Target, UPF0336 protein Rv0504c from Mycobacterium tuberculosis: TVPEEAQTLIGKHYRAPDHFLVGREKIREFAVAVKDDHPTHYSEPDAAAAGYPALVAPLTFLAIAGRRVQLEIFTKFNIPINIARVFHRDQKFRFHRPILANDKLYFDTYLDSVIESHGTVLAEIRSEVTDAEGKPVVTSVVTMLGEAAHHEADADATVAAIASI

Starting minibinder: MTQEEMLKELEKEGTAEVNYKYSEIKDPKDRKVYELAIRKVMDREPLTEKEENLLLRIMPEYIALINPDL

Here is the predicted structure of the unmutated complex.
């Protein structure tokens, strides 16, 4: 059932019903947390001097803006991975414009690939992130690696799987 | 890629691509540091500054894993 269920999940699409509203203070908190001191994260005058009408989010801001959607897709698609023991192996962003304070971000997420081998699951998940007018903001592609949901692998096996790729 | 480099690429090219890939770690010593850091995150153990800085470069999402209130 696991291989057949995984095959039926490939190509699945999930449109999150709500948006993420980008808060200026959330941008500042995230920038501090990732040790990014670029002035456009903190100062509207500096963002304006750079050509932007609001604070600019750091490059990896989707780590928090997309967190709920990322968790929802595991349950929505019944991906056979233990979410307590999963991590992002690779992350790619293609920005069409920066994420700005006051953006309302909408997520269309696709399961592009799922491979299970030796008790581990490798999943490729793509989010097409748009603004309130439907215009593209960023495409995010994450490769997730983790323990298969019905198989208990230890941390050593997971680390070995990362290293072998 | 820095914030400044991304903004410049956007202006020049109309899009900008930013990559965080484990497969691009070429130095075997850095690979070992990264592997240990991942184990520590999974086991909720504290990271050294070197480990944290490497994760920020390769797996910046760890910030969200350890800061649920962000």

All structures and changes in binding described here are computed predictions, not measurements.

The binder's Arg39, in helix 2, forms a salt bridge with target Asp156. What does Arg39→His do?

Prediction: Affinity is expected to stay about the same. His39 hydrogen-bonds to Asp156 and rests against it, perhaps making up for the salt bridge. The starting design remains the reference, the best design so far.

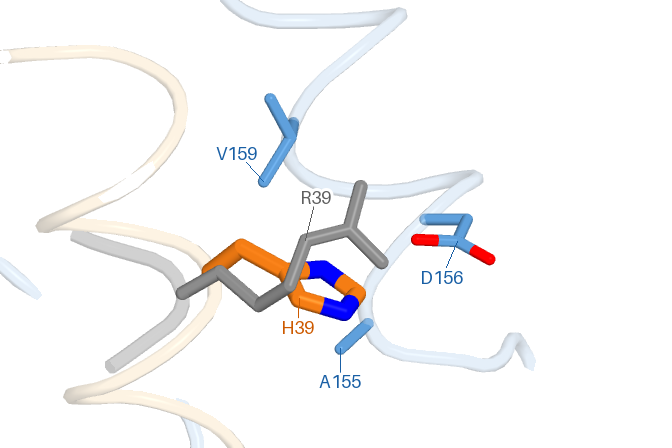
Arg39→His beside target Ala155, Asp156 and Val159, with the old side chain gray, the new one orange and target residues blue. Throughout, dashed lines are the polar contacts of just the one model drawn; a bond that most other predictions lack is treated as absent in the text.

Gln3, in binder helix 1, touches target His38, His41 and Leu59 and hydrogen-bonds to the backbone of Ala57 and Leu59. Asn19, on the binder's strand, touches target Lys92, while binder Lys8 and Arg44 have no lasting contact. How does a candidate with Gln3→Met, Lys8→Glu, Asn19→Ile and Arg44→Lys compare?

Prediction: Little change in affinity is expected, and the reference stands. Met3 gives up the hydrogen bonds but adds target Val56, possibly an even trade. Ile19 still meets target Lys92.

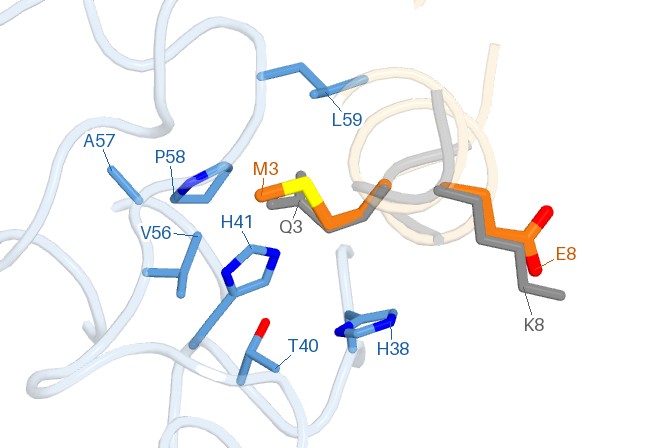
Gln3→Met and Lys8→Glu, with target His38, His41, Val56 and Leu59.

In binder helix 2, Ile38 lies against target Phe87 and Arg31 has no regular partner on the target. What if Arg31→Lys and Ile38→Val accompany Gln3→Met and Arg44→Lys?

Prediction: This set is expected to enhance affinity slightly, and it becomes the reference. Met3 again reaches target Val56. Val38 stays on target Phe87, joined by binder Tyr34, and binder Glu49 and Asn53 replace Glu52 as partners of target Lys35. No single mutation can be credited.

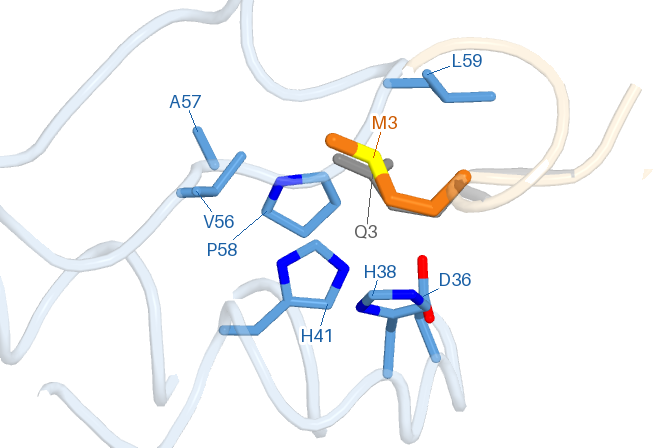
Gln3→Met, with target His38, His41, Val56 and Leu59.

Binder Met3 sits among target His38, His41, Val56 and Leu59, and binder Glu4 hydrogen-bonds to that same His38. In the binder's loops, Tyr22 touches target Phe87, Arg89, Ile162 and Ala163, and Met59 touches target His88, Arg89 and Asp90. What follows from Met3→Trp, Glu4→Tyr, Tyr22→Lys and Met59→Val?

Prediction: Together they are expected to reduce affinity and are dropped. Trp3 loses target Leu59, Tyr4 finds no stable partner, and Val59 shifts to target Phe87. Lys22 turns toward the target's C-terminus, abandoning a backbone hydrogen bond with target Arg89. Any of these changes could contribute.

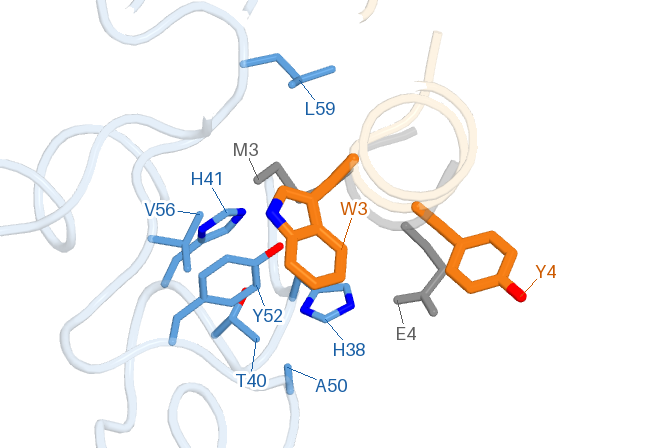
Met3→Trp and Glu4→Tyr, with target His38, Thr40, His41, Val56 and Leu59.

Ala16, on the binder's strand, pairs backbone to backbone with target Phe95. What is the effect of Ala16→Ile?

Prediction: The mutation is expected to reduce affinity, so alanine stays. Ile16 keeps the pairing and presses against Phe95, but binder Leu7, Leu10 and Val18 lose target Pro98, His96 and Leu59, respectively. The added bulk may push its neighbours away.

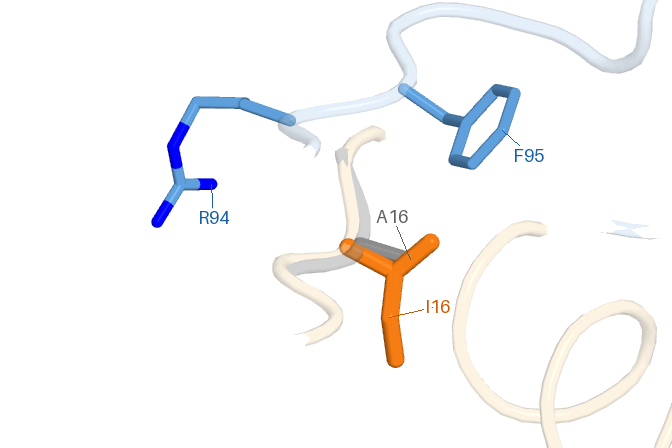
Ala16→Ile, with target Arg94 and Phe95.

Pro68, in the binder's tail, hydrogen-bonds through its backbone to target Arg67. How does Pro68→Glu fare?

Prediction: Reduced affinity is expected, and proline is retained. Glu68 makes no persistent contact, although its charge might seem to suit an arginine. The rigid proline ring probably holds the tail in position for the hydrogen bond.

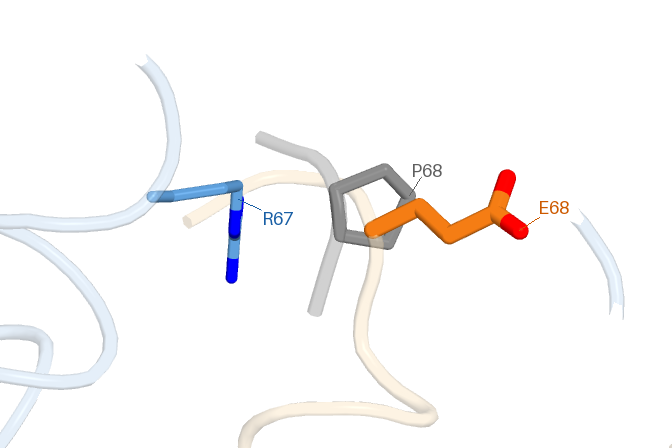
Pro68→Glu, with target Arg67.

Binder Leu7, in helix 1, touches target Tyr52 and Pro98. Binder Lys21 meets target Asp90, and Tyr22 follows it onto target Phe87 and Arg89. The binder's terminal Leu70 nestles against target Glu29, Phe30, Ala33 and Ile64. What comes of Leu7→Val, Lys21→Arg, Tyr22→Asn and Leu70→Gln?

Prediction: This candidate is expected to reduce affinity greatly and is set aside. Val7 only grazes target Tyr52, and binder Gln70 disengages. Arg21 keeps target Asp90, while Asn22 keeps target Phe87 and Arg89 but loses Ile162 and Ala163. Lost hydrophobic packing at several sites is a plausible cause.

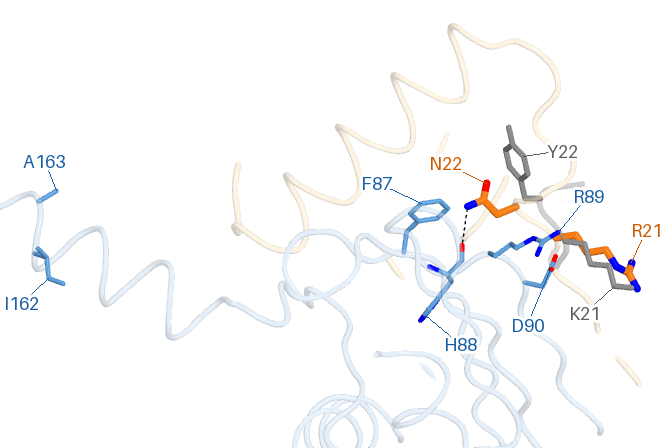
Tyr22→Asn and Lys21→Arg, with target Phe87, His88, Arg89 and Asp90.

Binder Met59 and the helix 4 residues Glu61 and Tyr62 all touch target His88, with Tyr62 also hydrogen-bonding to its backbone. Binder Ala16 pairs with target Phe95. What happens with Ala16→Leu, Met59→Glu, Glu61→Gln and Tyr62→Ile?

Prediction: A large reduction in affinity is expected, leaving the reference in place. Ile62 loses contact, although Glu59 hydrogen-bonds to target His88, Gln61 to target Gln70 and Gln91, and Leu16 reaches target Leu59. Losing the tyrosine and crowding position 16 may outweigh the new bonds.

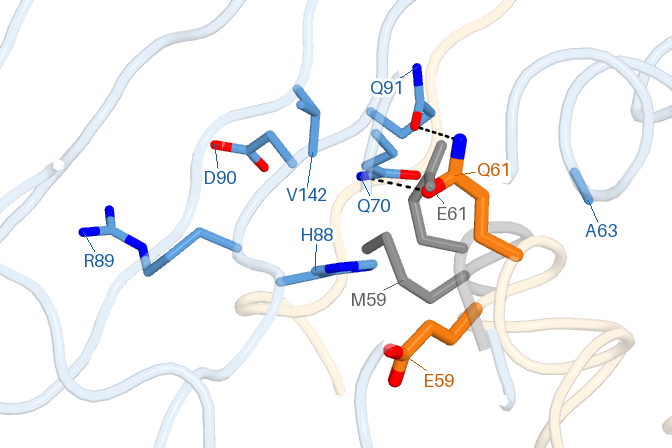
Glu61→Gln and Met59→Glu, with target Ala63, Gln70, His88 and Gln91.

On the binder's strand, Tyr20 lies against target Thr60, Gln91 and Phe93, and Asn19 against target Lys92. Binder Ser23 has no consistent contact, and Arg39 pairs with target Asp156. How do Asn19→Gln, Tyr20→Asn, Ser23→Leu and Arg39→Lys affect binding?

Prediction: They are expected to reduce affinity sharply, and none is kept. Gln19 and Lys39 preserve the old partners and Leu23 finds none, but Asn20 retains only a backbone hydrogen bond to target Gln91. The missing aromatic ring is the likeliest cause, though it is not tested alone.

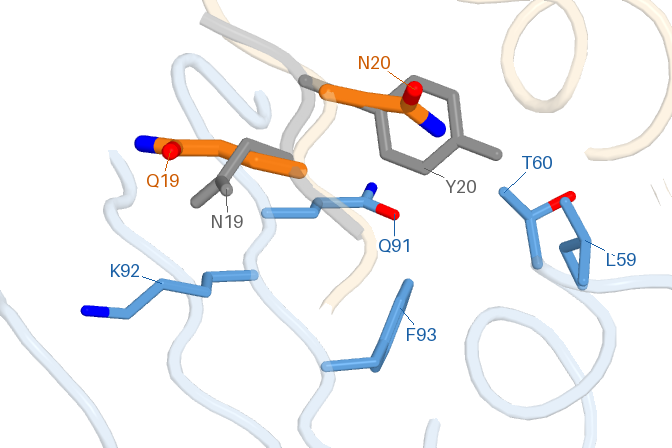
Tyr20→Asn and Asn19→Gln, with target Thr60, Gln91, Lys92 and Phe93.

Binder Ala16 meets target Phe95 through its backbone. What does Ala16→Tyr bring?

Prediction: Tyrosine is expected to reduce affinity and is not adopted. It keeps the backbone bond and reaches target Leu59, but binder Met3 loses target His41 and Leu59, and binder Leu7 loses target Pro98. As with isoleucine, a larger side chain seems to displace helix 1.

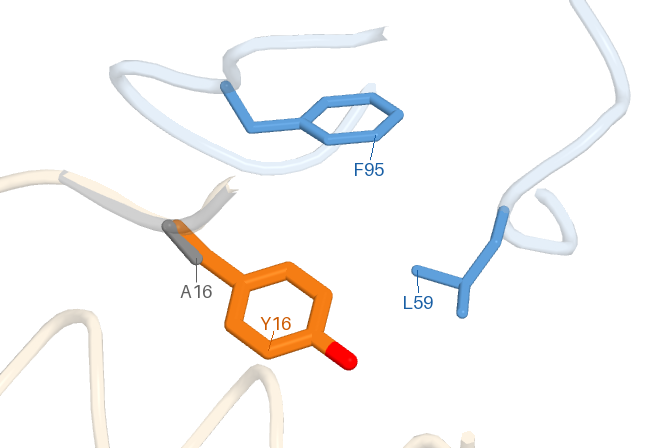
Ala16→Tyr, with target Leu59 and Phe95.

Binder Leu70 contacts target Glu29, Phe30, Ala33 and Ile64, and its backbone hydrogen-bonds to target Arg67. What results from Leu70→Glu?

Prediction: This mutation alone is expected to reduce affinity greatly, so leucine remains. Glu70 touches only target Ala33. A carboxylate probably suits neither this largely nonpolar patch nor the like charge of target Glu29, and the earlier disengagement of glutamine also suggests a need for a hydrophobic residue.

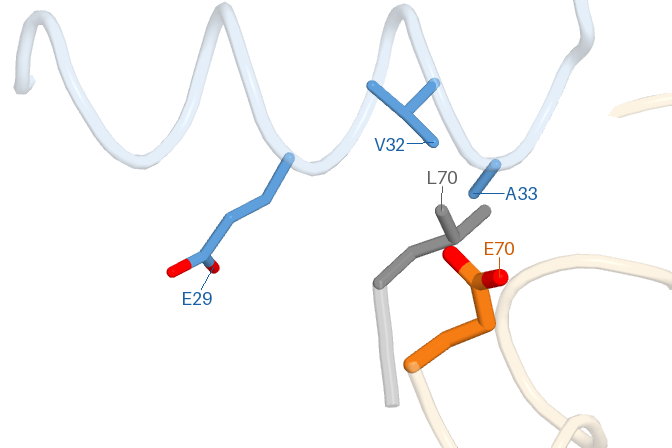
Leu70→Glu, with the old binder overlaid on the new pose, beside target Glu29, Val32 and Ala33.

Glu61, in binder helix 4, rests against target His88, Gln91 and Val142. How does Glu61→Val compare?

Prediction: Valine is expected to enhance affinity, and this candidate becomes the reference. Val61 settles against target Thr60 and Ala63. Glutamate had no salt bridge here, so a compact nonpolar side chain may avoid the cost of burying an unpaired charge.

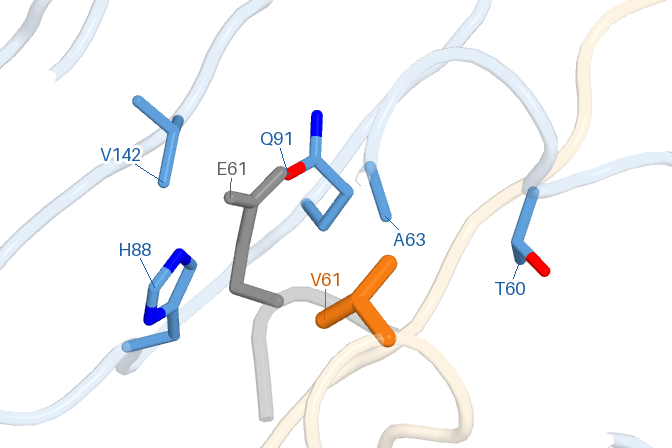
Glu61→Val, with target Thr60, Ala63, His88, Gln91 and Val142.

Binder Tyr20 covers target Thr60, Gln91 and Phe93, binder Met59 and Tyr62 touch target His88, and Lys32 in binder helix 2 has no lasting contact. What do Tyr20→Ile, Lys32→Glu, Met59→Glu and Tyr62→Ile do together?

Prediction: Greatly reduced affinity is expected, and the candidate is discarded. Ile20 keeps just its backbone bond to target Gln91, and Glu32 stays unengaged. Ile62 moves to target Val86 and Phe87, while Glu59 contacts target Phe87 and His88. These contacts apparently cannot replace those of the tyrosines, though the effects are not separated.

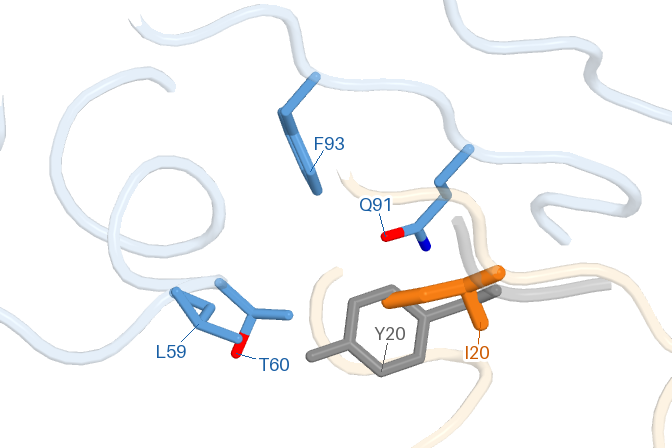
Tyr20→Ile, with target Leu59, Thr60, Gln91 and Phe93.

Thr15, in the loop before the binder's strand, hydrogen-bonds to target Arg94 and touches target His96. What is the effect of Thr15→Ala?

Prediction: The mutation is expected to leave affinity about unchanged, and the reference keeps threonine. Ala15 merely brushes target Arg94 and Phe95, which suggests that the hydrogen bond contributes little, perhaps because water competes for it.

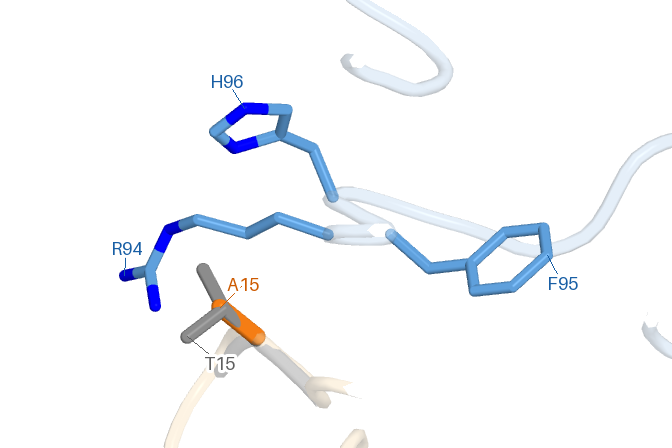
Thr15→Ala, with target Arg94, Phe95 and His96.

Binder Asn19 lies alongside target Lys92. What does Asn19→Ile do on its own?

Prediction: No appreciable shift in affinity is expected, so asparagine stays. Ile19 touches the same lysine, whose long, flexible side chain can probably accommodate either neighbour.

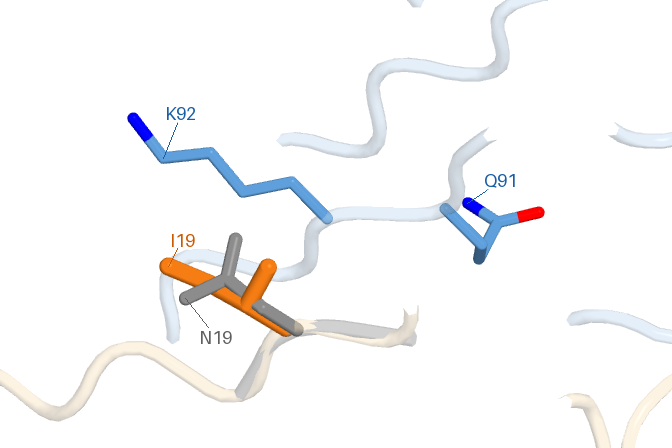
Asn19→Ile, with target Gln91 and Lys92.

Binder Asn19 touches target Lys92, Tyr20 touches target Thr60, Gln91 and Phe93, and Tyr22 touches target Phe87 and Arg89. In the binder's tail, Asn67 skims target Arg67. How does a candidate with Asn19→Glu, Tyr20→Ile, Tyr22→Val and Asn67→Gln fare?

Prediction: The combination is expected to reduce affinity and is not carried forward. Glu19 gains a salt bridge to target Lys92, and Gln67 stays peripheral. Ile20 and Val22 keep their backbone bonds, but Ile20 loses the ring's packing and Val22 loses target Phe87. The aromatic contacts seem to be worth more than the new charge pair.

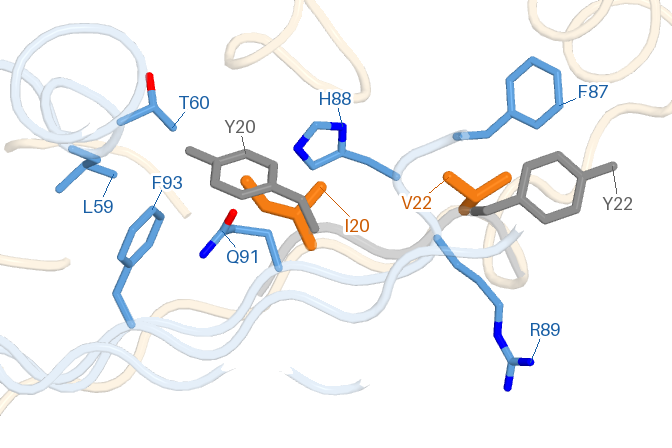
Tyr20→Ile and Tyr22→Val, with target Thr60, Phe87, Arg89, Gln91 and Phe93.

Glu52, in binder helix 3, has no sustained contact with the target in the reference. What happens with Glu52→Tyr?

Prediction: The mutation is expected to enhance affinity and joins the reference. Binder Tyr52 hydrogen-bonds to the backbone of target Ala33 and lies against target Lys35. Tyrosine probably suits this spot because its ring can cover the lysine's hydrocarbon stem while its hydroxyl reaches the backbone.

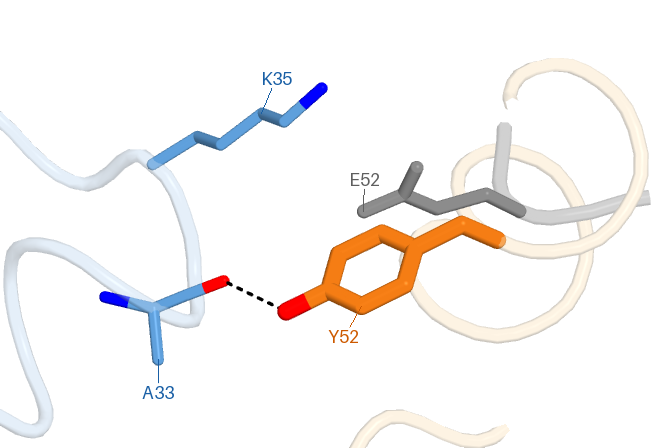
Glu52→Tyr, with target Ala33 and Lys35.

The best design overall carries Gln3→Met, Arg31→Lys, Ile38→Val, Arg44→Lys, Glu52→Tyr and Glu61→Val. Together these are expected to enhance affinity greatly over the start, and the interface is modelled with confidence.

Final sequence: MTMEEMLKELEKEGTAEVNYKYSEIKDPKDKKVYELAVRKVMDKEPLTEKEYNLLLRIMPVYIALINPDL

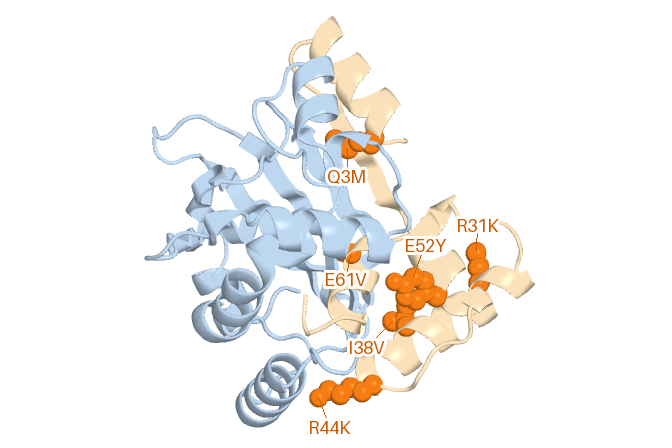
The whole final complex, with the target pale blue, the binder pale orange and side chains that differ from the start as orange spheres.

The predictions favor a binder whose residues 16, 18, 20 and 22 pair through their backbones with target Phe95, Phe93, Gln91 and Arg89. Along this stretch they prefer a small alanine at 16 and, judging from combined mutations, tyrosines at 20 and 22. Positions 15 and 19 are more tolerant. Beside the strand, the binder's nonpolar Met3, Met6, Leu7 and Leu10 cover the surface around target Leu59, Phe95 and Pro98.

Elsewhere, the predictions favor a compact nonpolar residue at binder position 61 near target Ala63, tyrosine at 52 against target Ala33 and Lys35, proline at 68 beside target Arg67, and leucine at 70 on target Phe30 and Ile64. Binder Met59 and Tyr62 also appear worth keeping around target His88, though neither is tested alone. The changes to avoid are added bulk at 16, a polar or charged side chain at 70, loss of the proline at 68, and trading the interface tyrosines for smaller residues, even when new hydrogen bonds or salt bridges form nearby.